The target is the protein-export protein SecB from Gammaproteobacteria.

Target sequence: MNNQPSHTQAEQPEFIIQRVYVKDLSLETPHSPQAFKEEWKPELNLQFTMDTAVIGTDEHEVVLKITVTATSNGKTLFLVEVKQSGLFTLKGFNDVQIHQVKNITCPTILFPYAREAVSDLVGRAGFPPLYLAPVNFEALYAQQMQEQKNKEGGQKENTSNSVTTP

Starting minibinder: HNEEEEEEEEMLEMIEELLKFMIVIVKMAMAQLAEYIDENPHGPDIHQVAEMYAELQVMQVDLEEMLEEVEEALAQ

All structures and binding effects here are computed estimates, which only experiments could confirm.

Does changing the binder's methionine 22 to leucine and glutamate 51 to methionine weaken predicted binding? No, the mutant is predicted to be stronger. On the first helix, Met22 lies against the target's Gln100 and Ile104, while leucine keeps only Ile104. On the second, Glu51 touches the target's Pro112 and forms a salt bridge with Arg115, whereas methionine finds no lasting partner. Elsewhere, binder Leu63 reaches target Glu138 and binder Leu18 leaves Val96. These contacts do not explain the gain or single out either edit. Both are carried forward.

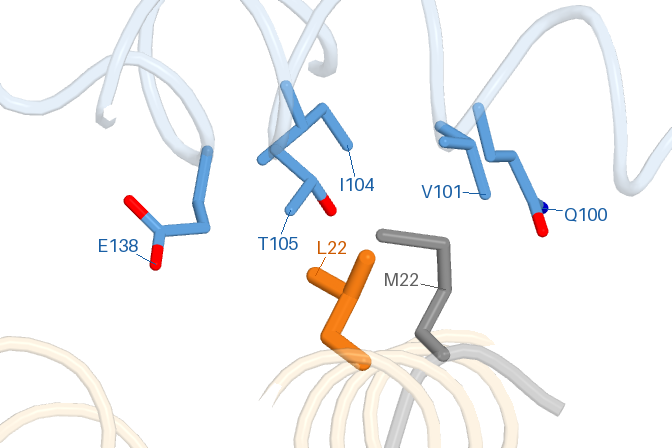
Methionine 22 to leucine near target Gln100, Val101 and Ile104, with the old side chain gray, the new one orange and target residues blue. These views use one predicted model apiece and draw its polar contacts as dashes; the text counts only contacts that most of the models share.

What is the verdict on tyrosine 36 to leucine: tighter, looser or the same? About the same, by prediction. Neither side chain keeps hold of the target from this spot on the first helix, so the aromatic ring seems dispensable. The best design so far retains Tyr36.

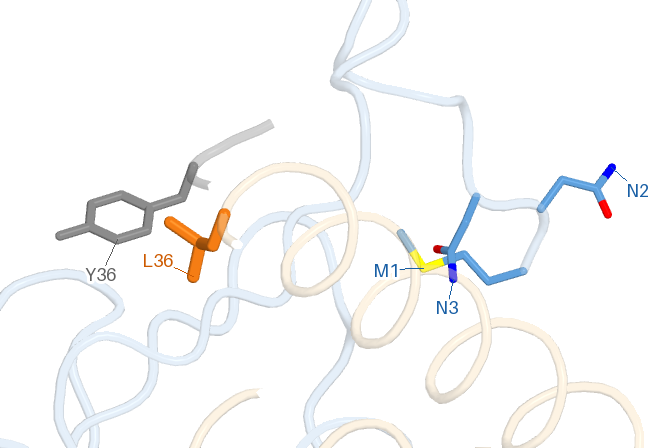
Tyrosine 36 to leucine, with target Met1, Asn2 and Asn3.

Does isoleucine 15 to tyrosine tend to improve or spoil binding? It is predicted to improve it. Neither residue at this first-helix position touches the target consistently, so the contacts offer no explanation. Tyr15 joins the best design so far.

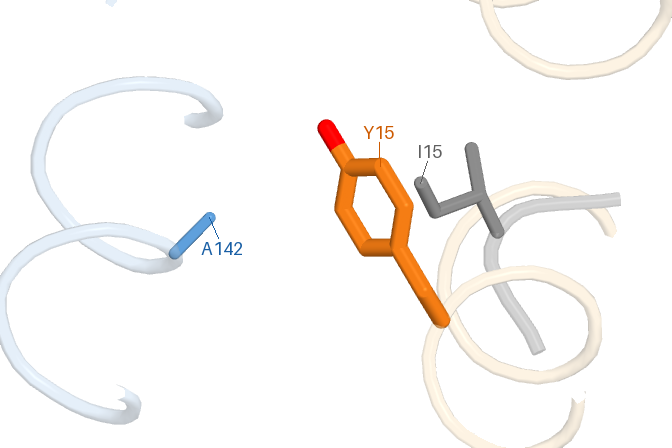
Isoleucine 15 to tyrosine, with target Ala142.

Would a mutant with phenylalanine 21 to isoleucine and leucine 22 to methionine bind more weakly or more strongly than the best design so far? Much more weakly, the prediction says, and it cannot be placed reliably on the target. Before the edits, binder Phe21 rests against the target's Phe93, Gln97 and Val101, and Leu22 against Ile104. Since the starting design accommodates Met22, suspicion falls on the loss of the broad aromatic ring, though the pair cannot prove this. Both edits are dropped.

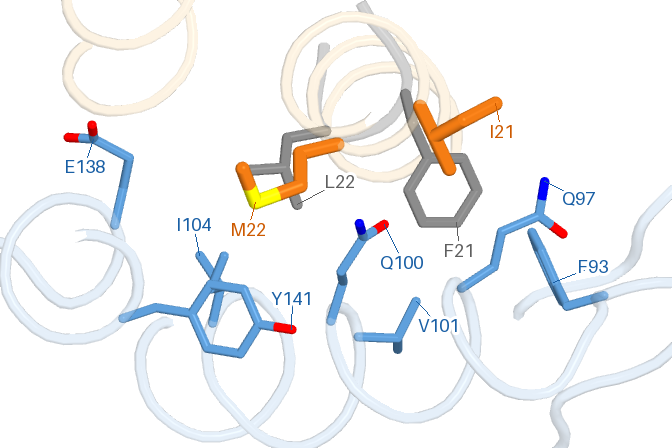
Phenylalanine 21 to isoleucine and leucine 22 to methionine, with target Phe93, Gln97, Val101 and Ile104.

Do methionine 51 to phenylalanine and leucine 56 to phenylalanine make a weaker binder? Yes, a weaker one is predicted. Position 51 goes from having no regular partner to grazing the target's Arg115, and Phe56 adds Thr108 to leucine's contact with Ile109. The binder also shifts: its Gln32 gains a hydrogen bond to the backbone of target Phe15, while its Glu55 leaves Pro112. Together, the rings may be too bulky for the second helix to sit as before. Neither is kept.

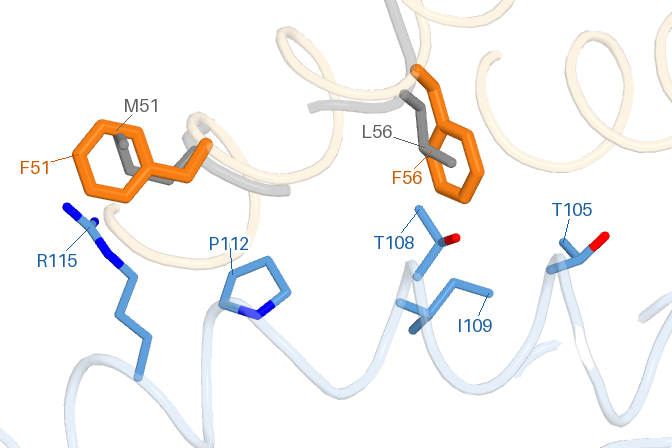
Leucine 56 to phenylalanine and methionine 51 to phenylalanine, with target Thr108, Ile109, Pro112 and Arg115.

Is binding tighter, looser or the same with isoleucine 25 to methionine? Far looser, as computed, with no dependable bound arrangement. Ile25, on the first helix, nestles among the target's Phe15, Phe93, Val101 and Thr105. Methionine is also hydrophobic, but longer and more flexible, which suggests that this mostly nonpolar patch needs isoleucine's compact, branched shape. Ile25 stays.

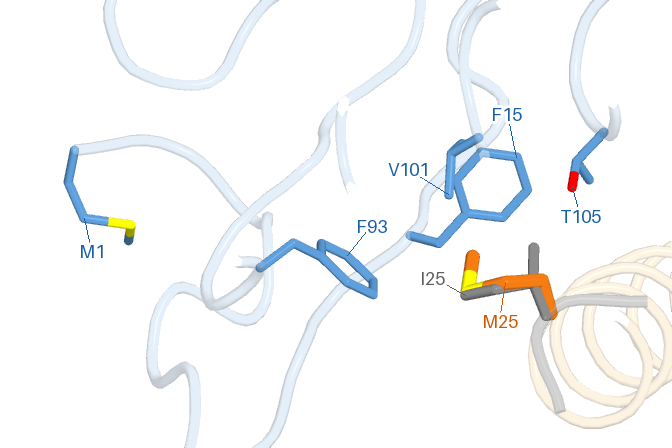
Isoleucine 25 to methionine, with target Phe15, Phe93, Val101 and Thr105.

Does phenylalanine 21 to glutamate help or harm binding? It is predicted to harm it severely, and again no trustworthy complex emerges. The ring that covers the target's Phe93, Gln97 and Val101 gives way to a charged group, probably costly to shield from water against such neighbours. This single edit shows that position 21 matters in its own right, and Phe21 is retained.

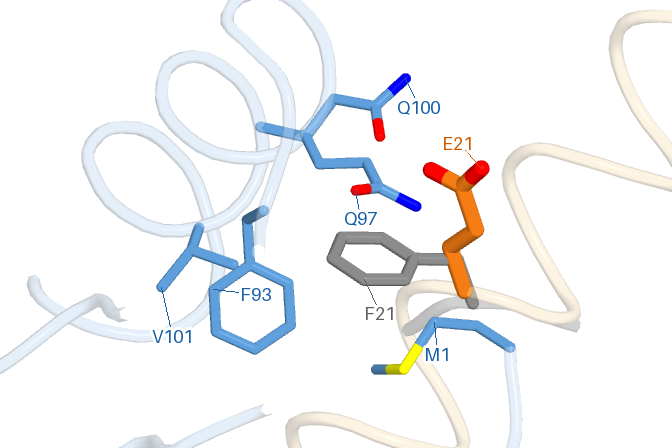
Phenylalanine 21 to glutamate, laid onto the earlier design's pose, with target Phe93, Gln97 and Val101.

Would the glutamate 4 to valine mutant be weaker or stronger than the best design so far? Probably neither, as the two are predicted to be roughly equal. Position 4, near the start of the first helix, has no persistent target contact in either form. Binder Met59 picks up target Thr105 to no evident benefit, and the edit is left behind.

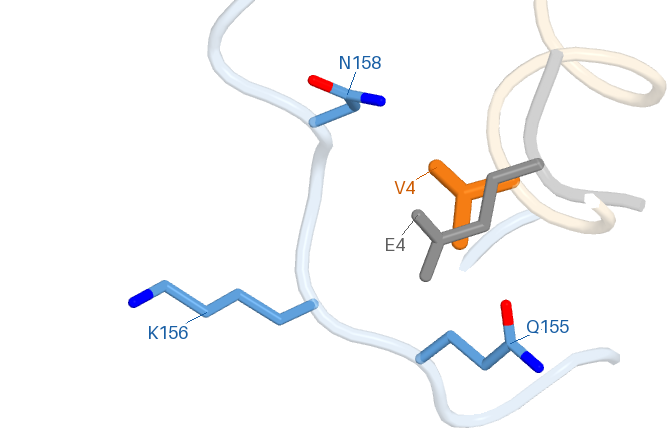
Glutamate 4 to valine, with the old binder laid onto the new pose and target Gln155, Lys156 and Asn158 shown.

Does lysine 27 to asparagine weaken the binder's hold? No, the predicted hold is equivalent. Neither residue engages the target steadily from this part of the first helix, so removing the positive charge appears to matter little. Lys27 remains.

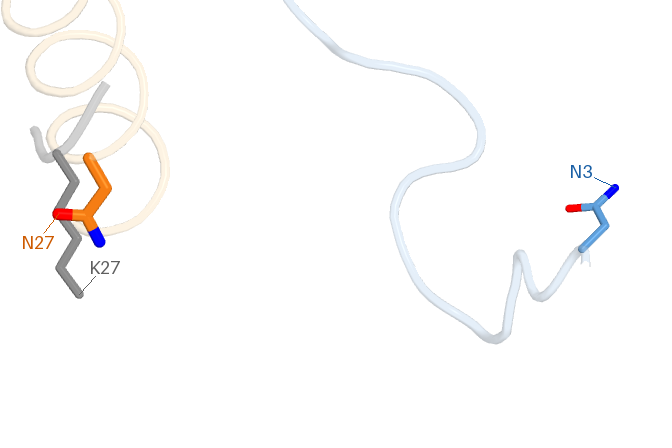
Lysine 27 to asparagine, with target Asn3.

How does glutamate 4 to histidine come out: tighter, looser or the same? Much the same in the prediction. Like glutamate and valine, histidine finds no stable partner on the target, suggesting that this position tolerates varied chemistry. Glu4 stays.

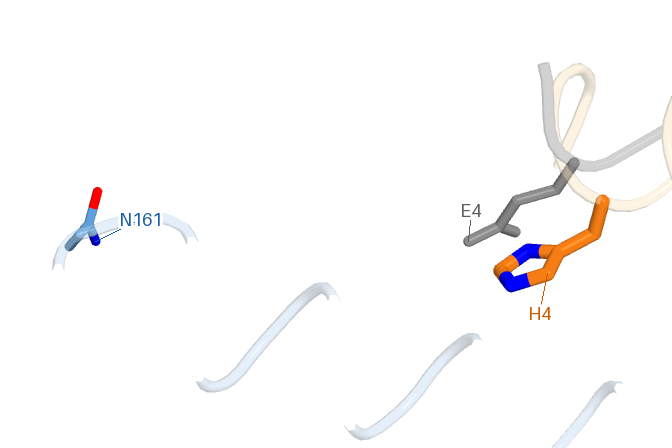
Glutamate 4 to histidine, with target Asn161.

Does glutamate 55 to asparagine tend to improve or spoil binding? The predicted effect is an improvement. On the second helix, Glu55 leans on the target's Pro112 and pairs with Arg115. Asparagine keeps the proline contact and gives up the salt bridge. A shorter, neutral polar group may suit this spot better, and the charge pair is evidently not essential. Asn55 is carried forward.

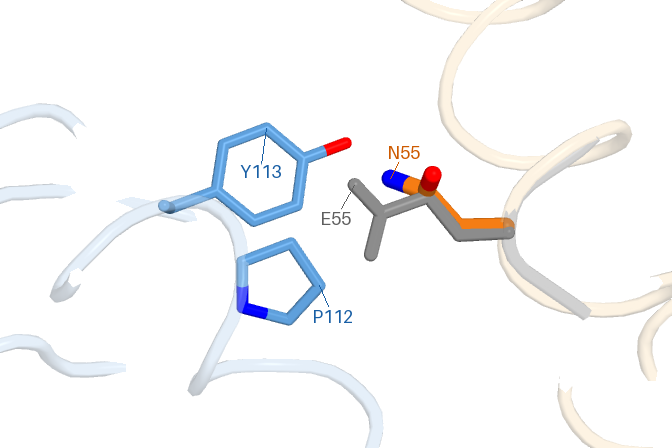
Glutamate 55 to asparagine, with the old binder laid onto the new pose and target Pro112 and Tyr113 shown.

Would asparagine 55 to leucine bind more weakly or more strongly than the best design so far? Far more weakly, according to the prediction. Both residues touch the target's Pro112, so the contacts do not account for the drop. With glutamate and asparagine both outperforming leucine, polarity may be useful here. Asn55 is kept.

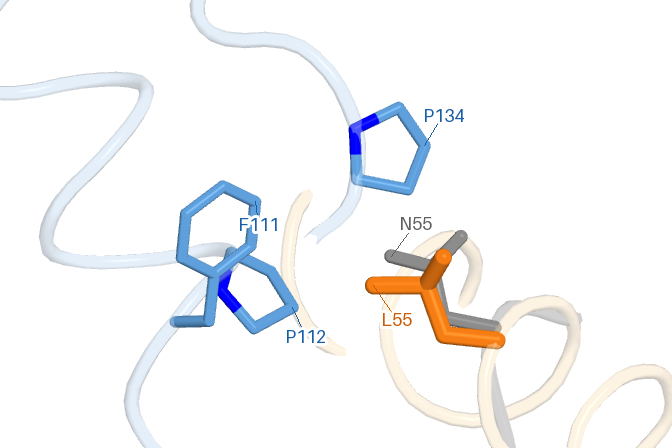
Asparagine 55 to leucine, with the old binder laid onto the new pose and target Phe111, Pro112 and Pro134 shown.

Does methionine 52 to alanine make a weaker binder? No, a stronger one is predicted. Met52 reaches from the second helix to the target's Ile17, Val20 and Tyr113, whereas alanine sits against Ile109. Binder Leu33 now meets Ile17, and the loop residue Asp45 touches and hydrogen-bonds to Tyr113. The binder's Ile25, Met28 and Asn55 lose their contacts with Thr105, Pro13 and Pro112, respectively. Trimming the side chain plausibly lets its neighbours settle onto the vacated surface. Ala52 is adopted.

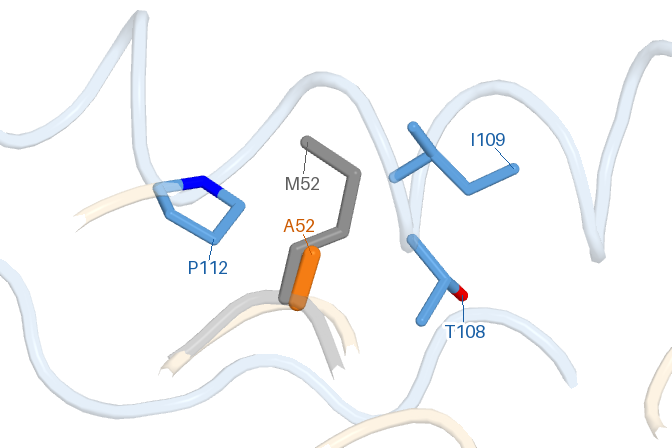
Methionine 52 to alanine, with the old binder laid onto the new pose and target Thr108, Ile109 and Pro112 shown.

Is alanine 52 to proline tighter, looser or the same? Much looser, by prediction. The binder moves, and position 52 trades the target's Ile109 for Tyr113. Binder Asp45 loses Tyr113, and Gln32 loses its hydrogen bond to the target's Phe15 backbone. New contacts from binder Tyr15, Ile25 and Met28 do not compensate. Proline lacks the backbone hydrogen that a helix relies on and probably distorts this one. Ala52 stays.

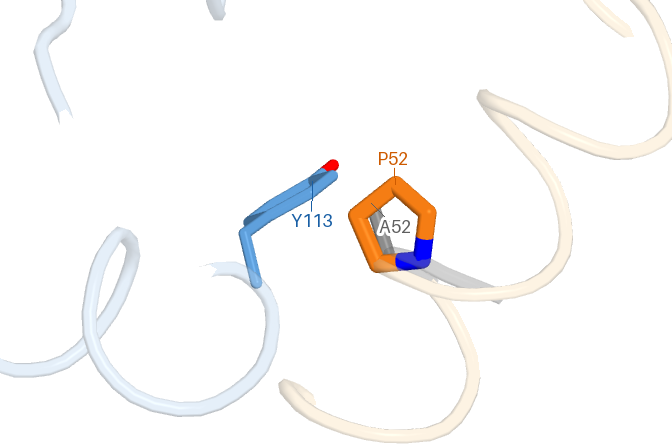
Alanine 52 to proline, with the old binder laid onto the new pose and target Tyr113 shown.

Does methionine 66 to lysine help or harm binding? It seems to do neither in the prediction. On the second helix, methionine's contact with the target's Glu138 becomes a salt bridge, while binder Ile25 gains Thr105 and Met28 gains Glu14. The attraction between the charges may only repay the cost of drawing them out of water. Met66 remains.

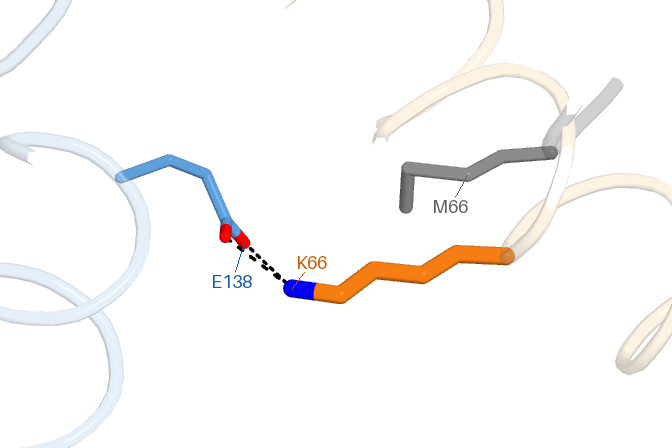
Methionine 66 to lysine, with target Glu138.

Would methionine 28 to glutamine together with methionine 59 to leucine be weaker or stronger than the best design so far? Stronger, the prediction indicates. Met28, on the first helix, only brushes the target's Pro13 and Phe15, but glutamine hydrogen-bonds to the backbone of both. On the second helix, Leu59 keeps Ile104 and exchanges Thr108 for Glu138. Binder Leu18 and Leu22 gain Gln97 and Gln100, respectively, while Phe21 leaves Val101 and Leu63 leaves Glu138. An amide is well suited to exposed backbone, though the benefit cannot be assigned to either edit alone. Both are carried forward.

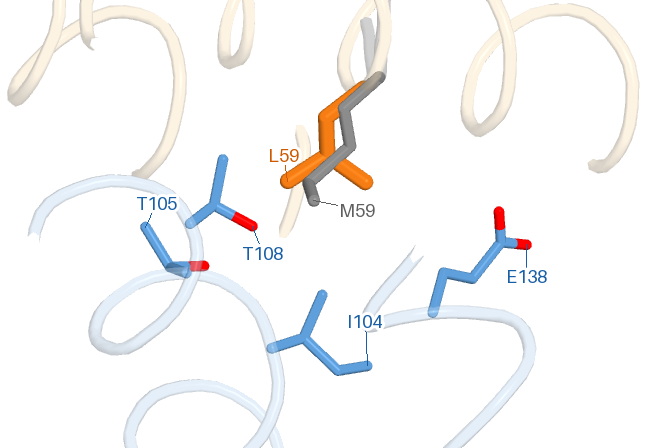
Methionine 59 to leucine, with target Ile104, Thr105, Thr108 and Glu138.

Do phenylalanine 21 to tyrosine and glutamine 48 to methionine weaken binding? Yes, predicted binding is weaker. Tyrosine keeps the target's Pro13 and Gln97 but loses Phe93. On the second helix, Met48 keeps Tyr113 and Glu116 but loses Pro112. Binder Leu22 moves from Gln100 to Ile104 and Leu59 gains Thr108, while Leu18 leaves Gln97 and Asp45 loses its hydrogen bond to Tyr113. The added hydroxyl may fit poorly beside Phe93, or the glutamine's amide may be missed. Neither edit is kept.

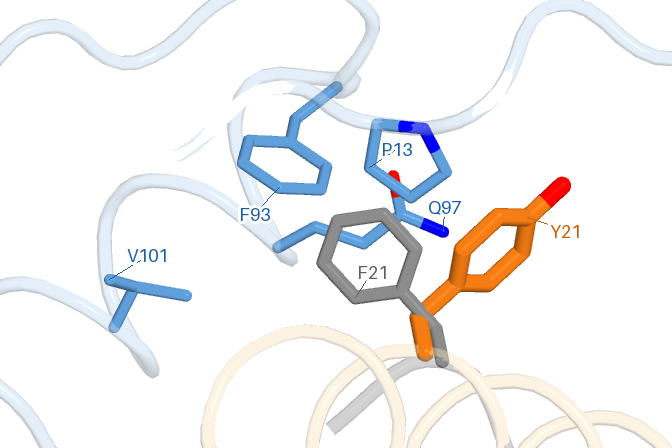
Phenylalanine 21 to tyrosine, with target Pro13, Phe93, Gln97 and Val101.

What is the verdict on aspartate 62 to asparagine: tighter, looser or the same? About the same, as computed. Asp62, on the second helix, scarcely reaches the target's Asn136, while asparagine hydrogen-bonds to Glu138. A neutral amide is a reasonable neighbour for that acid, but the bond may be no better than those made with water. Asp62 stays.

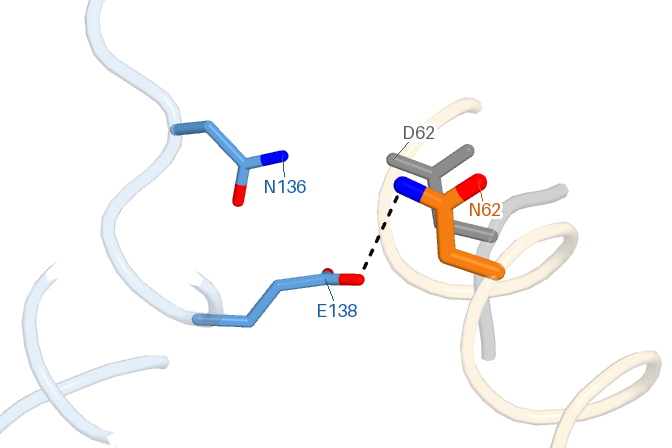
Aspartate 62 to asparagine, with target Asn136 and Glu138.

The best design overall carries Tyr15, Leu22, Gln28, Met51, Ala52, Asn55 and Leu59. It is predicted to bind far better than the starting design, and its interface is modelled with confidence.

Final sequence: HNEEEEEEEEMLEMYEELLKFLIVIVKQAMAQLAEYIDENPHGPDIHQVAMAYANLQVLQVDLEEMLEEVEEALAQ

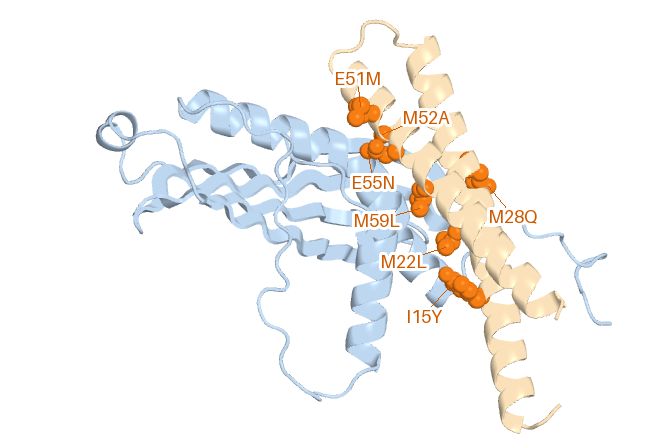
The whole final complex, with the target pale blue, the binder pale orange and side chains that differ from the start as orange spheres.

On the binder's first helix, the predictions favor phenylalanine at 21 and isoleucine at 25, covering the target's patch around Pro13, Phe15, Phe93 and Val101. Leu18 and Leu22 extend this surface toward Val96, Gln97 and Gln100. Further along, Gln28 and Gln32 supply amides for the target's backbone at Pro13, Phe15 and Ile17, while Ala29 and Leu33 add nonpolar contact. Tyrosine is preferred to isoleucine at binder position 15, for no clear reason.

On the second helix, they favor small, helix-friendly alanine at 52 against the target's Ile109, and neutral, polar asparagine at 55. The favored design also sets Leu56 and Leu59 against Ile104, Thr108 and Ile109, with Gln48, Met51 and the loop's Asp45 around Pro112 and Tyr113.

The predictions argue against glutamate at 21, methionine at 25, proline at 52 and leucine at 55. They also disfavor paired phenylalanines at 51 and 56, Ile21 with Met22, and Tyr21 with Met48. A new salt bridge or hydrogen bond to the target's Glu138 brings no clear gain, so shape and backbone hydrogen bonding look more promising here than added charge pairs.